User: The target is a bacterial acylphosphatase.

Target sequence: MVLHAIIKGKVQGVGYRYFTQKIASELKLKGWVKNNPDGTVEVWAEGDENTLNIFLDNLRKGPPLSFVEDIKYEFIDKEGGFADFEIRY

Starting nanobody, numbered sequentially: QVQLVESGGGLVQAGGSLRLSCAASGSGASILTMGWYRQAPGKQRDFLAVIDIDGKAYYADSVKGRFTISRDNAKNTAYLQMNSLKVEDTAVYYCAALEDDPSGVTYWGQGTQVTVSS

This is the structural model for those sequences.
Amino acid sequence: MVLHAIIKGKVQGVGYRYFTQKIASELKLKGWVKNNPDGTVEVWAEGDENTLNIFLDNLRKGPPLSFVEDIKYEFIDKEGGFADFEIRY
Amino acid sequence: QVQLVESGGGLVQAGGSLRLSCAASGSGASILTMGWYRQAPGKQRDFLAVIDIDGKAYYADSVKGRFTISRDNAKNTAYLQMNSLKVEDTAVYYCAALEDDPSGVTYWGQGTQVTVSS
């Protein structure tokens, strides 16, 4: 199962990508996170659906001093293609 | 090393107001973002409000309309004006700050107690 999410708010310049990678690693999820030019953060996470829902709840919180206004997301029935969880630039 | 000192906490009657202050010192760089959190005993630390260097503010739904965050960039100080206080607002209130620094480290104050009595 894949979670693909776009996070809007005060989410760049607040350590959001590092927070995302830390949580994904703790949950044993694979995929990536990146900053988009429009100020959003984009996440692709591969794992079981229950774990992905826990991950999504953490994305709604974010790190200290972030503020999540909205998350647009979808679950995709796909097998994983990643070996770890990386920050893309 | 940034140090944050909260002040303005205390005992207040329900329906009353308090203004908290958080002074930052020891920063070699601009303070990008300052914010307020609170923690009641046995509970997780809750987000209340955050303000960026340009004065744009964001609030938790639970405090919108009652609490106002502001900052004085010349003093590196953030304020939290708390109106219409309820017993449920009783907590230790923590200031947080983020420097203009690639490390992304968040600094926390020691906390100030706010107690709202009925």
């Amino acid at each position: 199962m894949v979670l693909h999410a776009i996070i809007k708010g005060k989410v760049q310049g607040v350590g959001y990508r590092y927070f995302t990678q830390k949580i994904a690693s703790e949950l044993k999820l694979k995929g990536w996170v990146k900053n988009n030019p429009d100020g959003t953060v984009e996440v692709w996470a591969e794992g079981d659906e229950n774990t992905l829902n826990i991950f999504l709840d953490n994305l709604r919180k974010g790190p200290p001093l972030s503020f999540v206004e909205d998350i647009k997301y979808e679950f995709i029935d796909k097998e994983g293609g990643f070996a770890d969880f990386e920050i893309r630039y | 090393q940034v140090q944050l000192v909260e002040s303005g906490g205390g005992l207040v009657q329900a329906g009353g107001s308090l203004r908290l202050s958080c002074a930052a010192s020891g920063s070699g760089a601009s303070i990008l973002t300052m914010g307020w959190y609170r923690q009641a005993p046995g509970k997780q630390r809750d987000f209340l409000a955050v303000i960026d260097i340009d004065g744009k503010a964001y609030y938790a739904d639970s405090v919108k309309g009652r609490f106002t965050i502001s900052r004085d960039n010349a003093k590196n100080t953030a304020y939290l004006q708390m109106n219409s206080l309820k017993v449920e607002d009783t907590a230790v209130y923590y200031c947080a700050a983020l420097e203009d620094d690639p490390s992304g480290v968040t600094y926390w104050g020691q906390g100030t107690q706010v107690t709202v009595s009925s």

Every structure and binding outcome here is a prediction, with nothing measured.

What does G35Y do in the binder's CDR1?

Advisor: Predicted binding is weaker. Gly35 only grazes the target's Leu65, and the mutant has no reliable pose. A ring may not fit there.

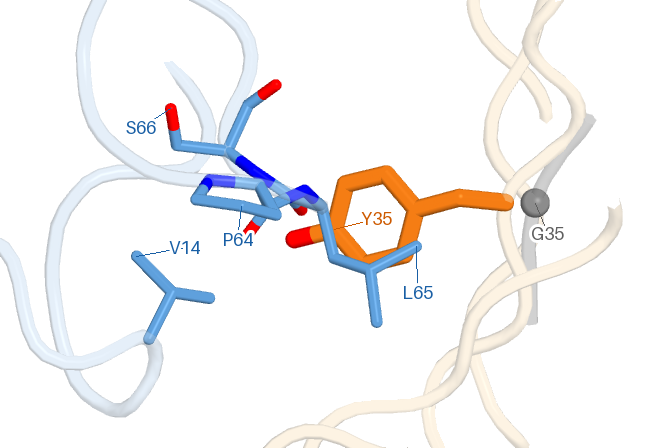
G35Y overlaid on the earlier pose near Leu65, with the old side chain gray, the new one orange and target residues blue. Throughout, dashed lines are the polar contacts of just the one model drawn; the description keeps to bonds found in a majority of the models.

User: What about S103G in CDR3?

Advisor: It is predicted to be tolerated, with no real change. Ser103 has no steady contact, and glycine just brushes the target's Tyr18. The running best stays.

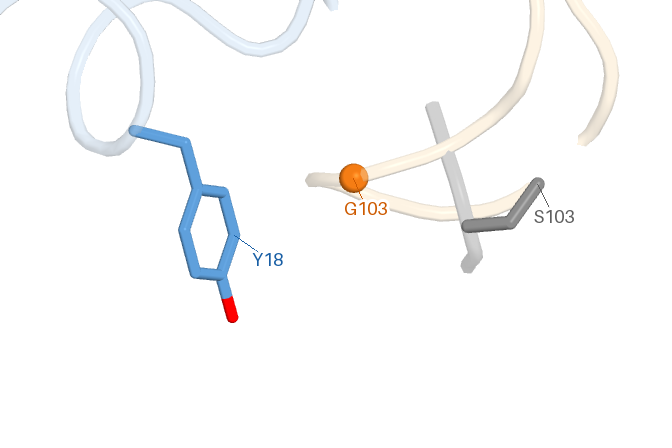
S103G beside target Tyr18.

User: And T106F, also in CDR3?

Advisor: Predicted affinity is about the same. Thr106 rests on the target's Pro64, and phenylalanine reaches Leu65 too, but that is not enough to replace the running best.

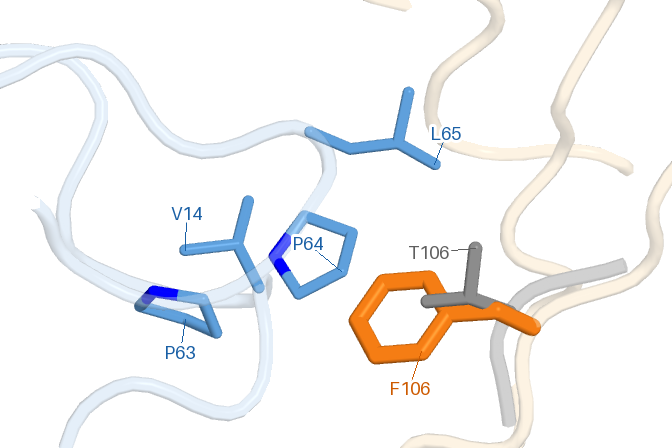
T106F with target Pro63, Pro64 and Leu65.

User: How does P102Y fare in that loop?

Advisor: Predicted binding is stronger, making this the running best. Pro102 has no steady contact, whereas tyrosine packs against the target's Tyr89, plausibly a useful aromatic pairing. Other contacts shift: the binder's Thr33 gains a hydrogen bond to the target's Gly13 backbone, while Tyr58 loses the target's Phe67.

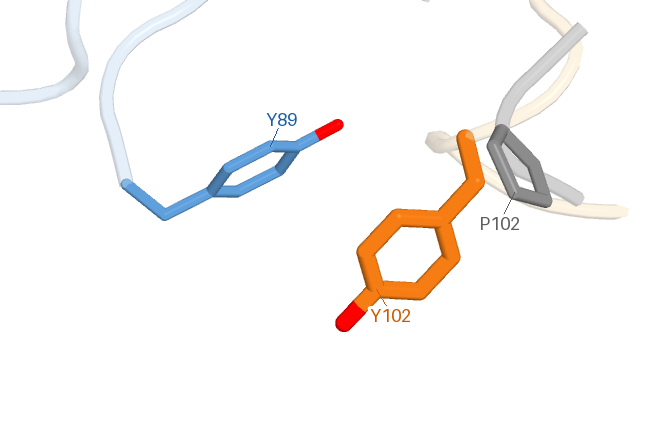
P102Y by target Tyr89, with the old binder overlaid on the new pose.

User: What if G35D is paired with Y58L in CDR2?

Advisor: Predicted affinity decreases sharply, and no dependable pose emerges. Aspartate might bury a charge near the target's Leu65, while leucine replaces a ring lying against the target's Lys10. Either could be responsible.

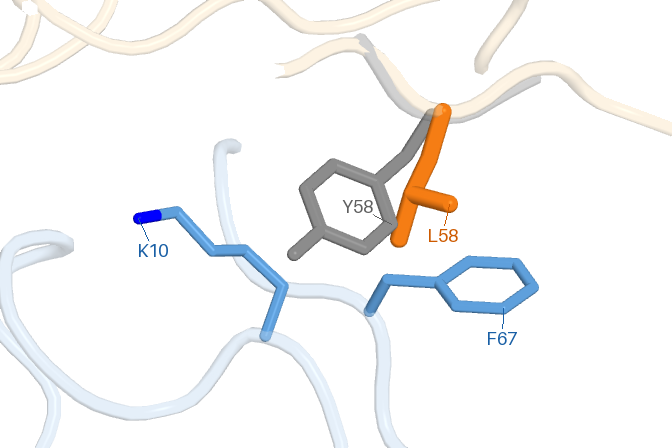
Y58L overlaid on the earlier pose near target Lys10 and Phe67.

User: And V50T with D52Y, both in CDR2?

Advisor: The pair is predicted to be damaging. Val50 packs on the target's Leu65, and Asp52 forms a salt bridge with its Lys10. The replacements instead hydrogen-bond to the target backbone, Thr50 at Leu65 and Tyr52 at Gln12, which apparently does not repay the lost packing and charge pairing.

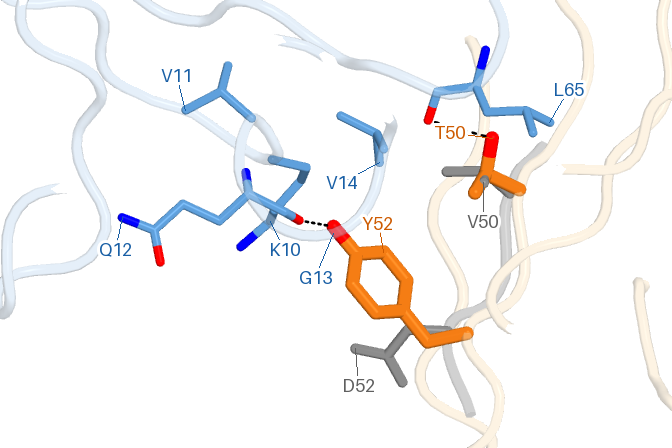
V50T and D52Y with target Lys10, Gln12 and Leu65.

User: What does D101E do in CDR3?

Advisor: Predicted binding is weaker. Asp101 hydrogen-bonds to the backbone of the target's Gly13, Val14 and Gly15 and forms a salt bridge with Arg17. Glutamate keeps only the salt bridge, so its extra length may fit that loop poorly in this design.

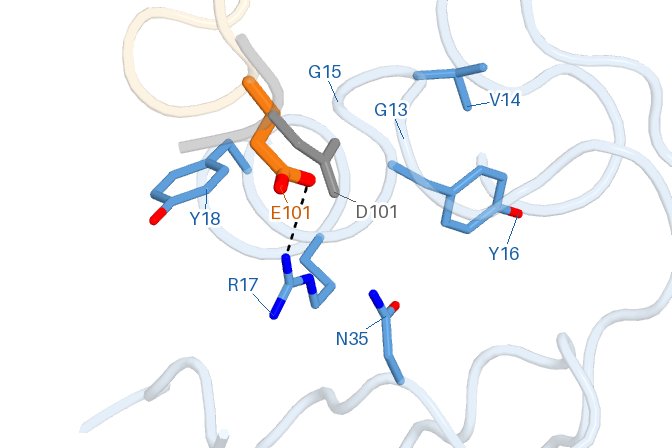
D101E with target Gly13, Val14, Gly15 and Arg17.

User: How about T106Y?

Advisor: Predicted affinity increases, and the mutant becomes the running best. Where threonine touches only the target's Pro64, tyrosine covers Pro63, Pro64 and Leu65 and hydrogen-bonds to the Val14 backbone. Phenylalanine brought no gain, which suggests the hydroxyl matters, though that mutant also lacked P102Y.

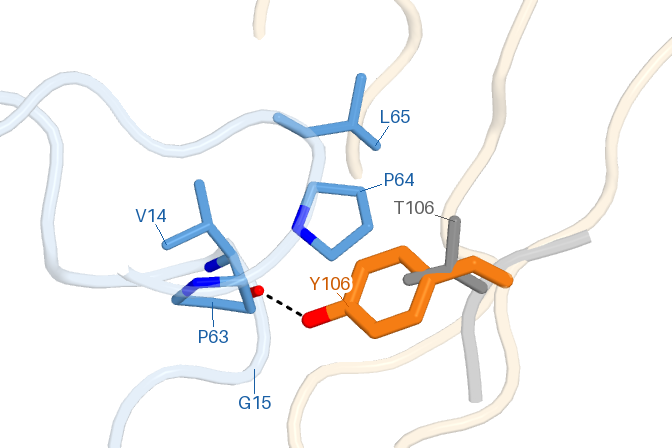
T106Y with target Val14, Pro63, Pro64 and Leu65.

User: What happens with L32F in CDR1 plus L98R in CDR3?

Advisor: Together they make predicted binding weaker. Phe32 touches the target's Gly13 as leucine did. Arg98 keeps leucine's packing on the target's Val14 and adds a bond to its backbone and contact with Leu65. The binder's Tyr106 loses those same contacts, plus Pro63, so arginine may be displacing it, though neither mutation is tested alone.

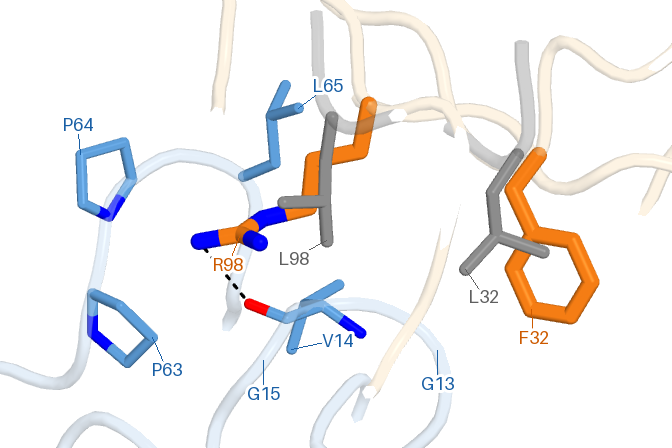
L32F and L98R with target Gly13, Val14 and Leu65.

User: And G35W with A96V in CDR3?

Advisor: Predicted affinity decreases steeply, with no reliable pose. The binder's Gly35 and Ala96 both sit by the target's Leu65, so enlarging them together probably crowds it out.

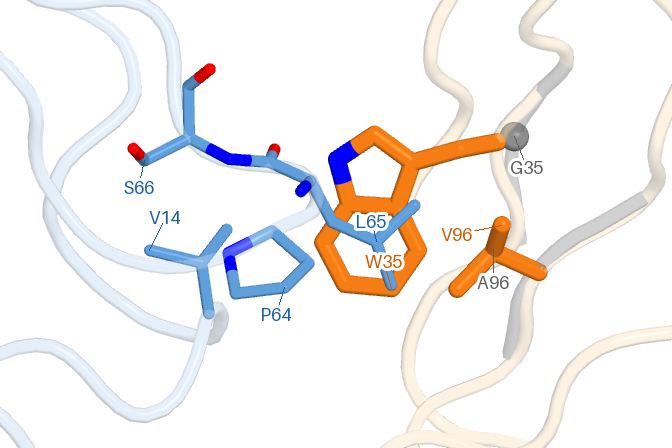
G35W and A96V overlaid on the earlier pose near target Pro64 and Leu65.

User: What about D100E together with D101E?

Advisor: This is predicted to be advantageous, and both are carried forward. Position 100 has no steady contact either way. Glu101 keeps the salt bridge to the target's Arg17 and the Gly13 backbone bond, loses the other two bonds and touches Tyr18. The binder's Tyr58 also gains the target's Phe67 and Glu69. D101E alone was unfavorable before Tyr106 arrived, so its effect seems to depend on context.

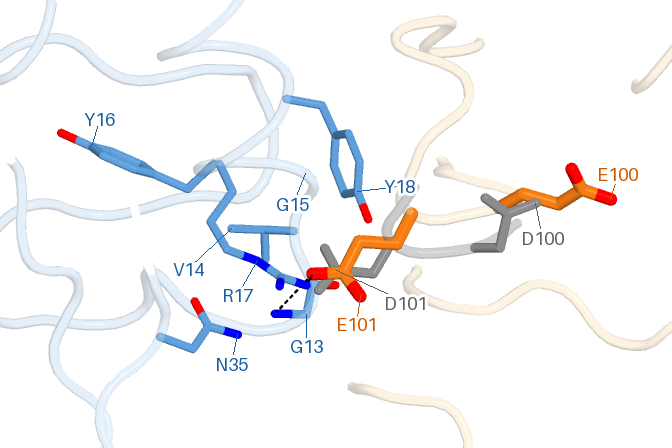
D100E and D101E with target Gly13, Arg17 and Tyr18.

User: What does S103Y do?

Advisor: Predicted binding is weaker. Neither serine nor tyrosine steadily touches the target, so the contacts do not explain the loss.

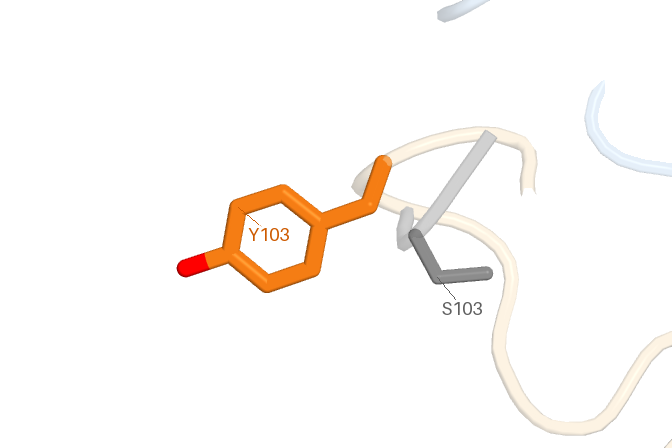
S103Y, with no target residue close enough to draw.

User: How do A57P in CDR2 and Y102F fare?

Advisor: Predicted affinity increases, giving a new running best. Position 57 makes no steady contact before or after. Tyr102 by now leans on the target's Tyr18, while phenylalanine packs against Arg17, Tyr18, Ile87 and Tyr89. Dropping the hydroxyl may let the ring settle into this largely nonpolar patch, but proline could also help by stiffening CDR2.

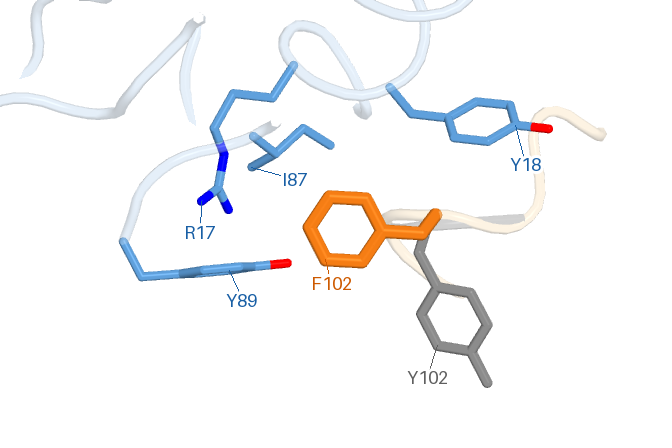
Y102F with target Arg17, Tyr18, Ile87 and Tyr89.

User: And L98F with G104L, both in CDR3?

Advisor: They are predicted to be severely damaging. Phe98 spreads from the target's Val14 onto Gly13 and Gly15, and Leu104 packs on its Tyr18 and Phe19, where glycine barely reached Tyr18. However, the binder's Phe102 loses Arg17 and Ile87, and Tyr58 loses its Glu69 bond. The added bulk may push better contacts out of place.

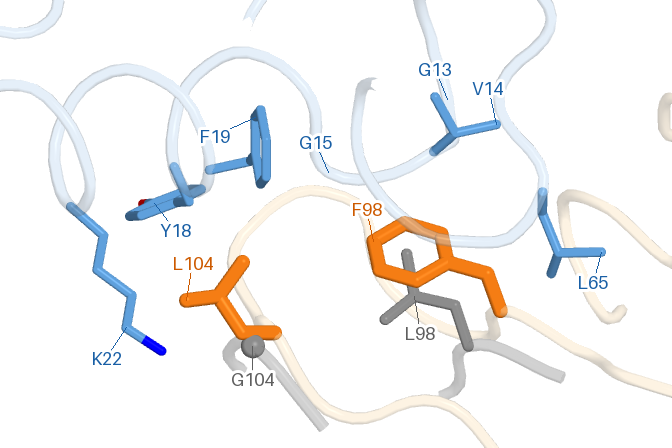
L98F and G104L with target Val14, Tyr18 and Phe19.

User: What about Y58S with G104R?

Advisor: Predicted binding is much weaker. Tyr58 packs on the target's Lys10 and Phe67 and hydrogen-bonds to Glu69, whereas serine only skims Lys10. Arg104 gains packing on the target's Tyr18. Losing the ring is a plausible cause, but so is losing glycine's flexibility.

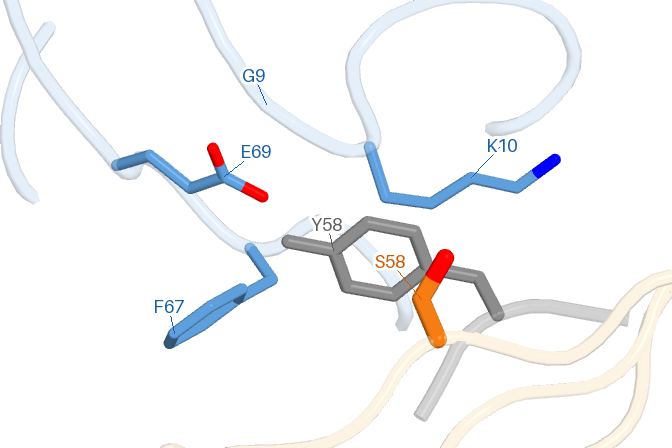
Y58S with target Lys10, Phe67 and Glu69.

User: And Y58N with A97D in CDR3?

Advisor: There is a large decrease in predicted affinity, and the pose becomes uncertain. Asparagine may be too short to replace tyrosine's contacts, and aspartate puts a charge where alanine grazes the target's Leu65. Their effects cannot be separated.

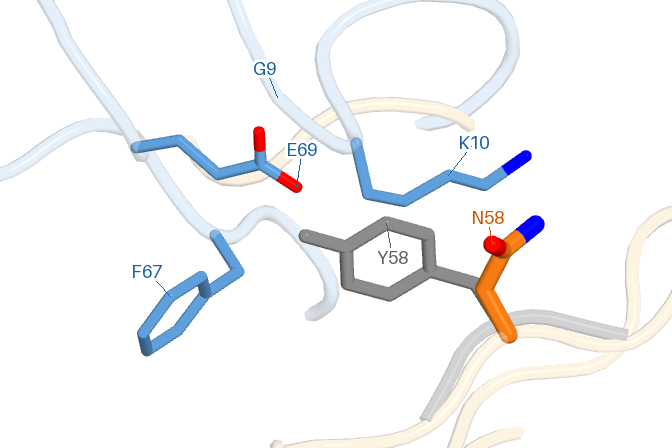
Y58N overlaid on the earlier pose near target Lys10, Phe67 and Glu69.

User: What does Y58Q do alone?

Advisor: Predicted binding is weaker. Glutamine keeps tyrosine's contacts with the target's Lys10, Phe67 and Glu69, even adding a bond to the Lys10 backbone. The contacts do not account for this result, though a rigid, flat ring may simply pack better than a flexible chain.

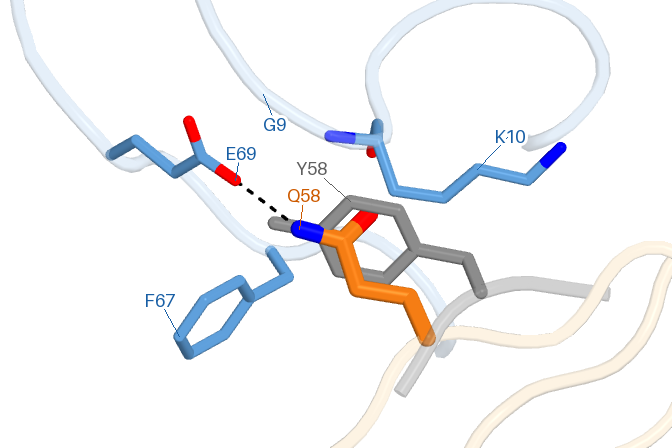
Y58Q with target Lys10, Phe67 and Glu69.

User: How about L98E?

Advisor: It is predicted to be highly damaging, leaving no trustworthy pose. Leu98 packs against the target's Val14, and a carboxylate probably pays heavily to shed its water in that nonpolar spot.

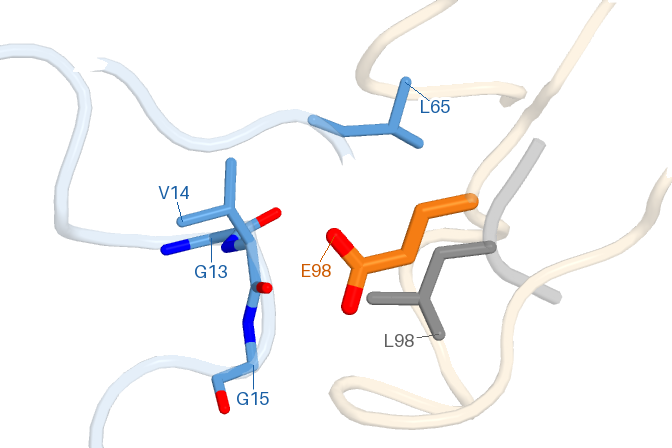
L98E with target Gly13, Val14, Gly15 and Leu65.

User: Which design is best overall?

Advisor: The one carrying A57P, D100E, D101E, P102F and T106Y. Its predicted binding is far stronger than the starting nanobody's, and its interface is confidently modelled.

Its sequence is: QVQLVESGGGLVQAGGSLRLSCAASGSGASILTMGWYRQAPGKQRDFLAVIDIDGKPYYADSVKGRFTISRDNAKNTAYLQMNSLKVEDTAVYYCAALEEEFSGVYYWGQGTQVTVSS

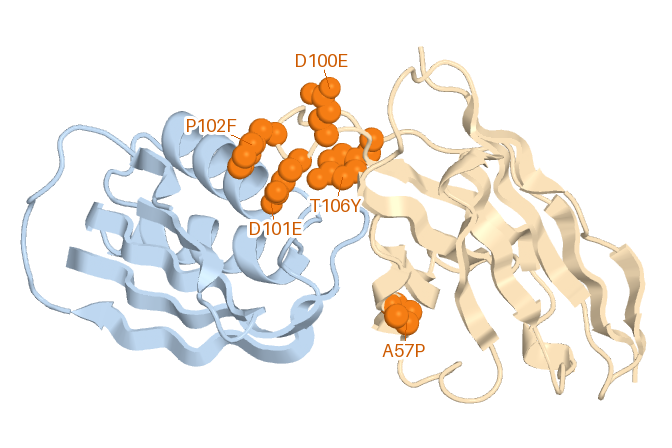
The final complex, with the target pale blue, the binder pale orange and side chains that differ from the start as orange spheres.

User: What does this target want from a binder?

Advisor: The predictions favor a close, mostly nonpolar fit around the target's Pro63, Pro64 and Leu65. The binder's Thr33, Val50, Ala96 and Trp108 supply packing there, Tyr37 bonds to the Leu65 backbone, and Gly35 appears to leave needed room. Tyrosine at 106 covers this loop while bonding to the target's Val14 backbone, and a medium-sized hydrophobe, Leu98, suits the Val14 side chain.

On one flank, they favor an aromatic ring at binder position 102 against the target's Tyr18, Ile87 and Tyr89, with an acid at 101 pairing with Arg17. On the other, they favor tyrosine at 58 across the target's Lys10, Phe67 and Glu69, with the binder's Phe47 also on Phe67.

They argue against bulk at binder position 35, charge at 98, tyrosine at 103 and replacing Tyr58. Larger residues at 104 and aspartate at 35 or 97 also look risky, although these appear only in double mutants.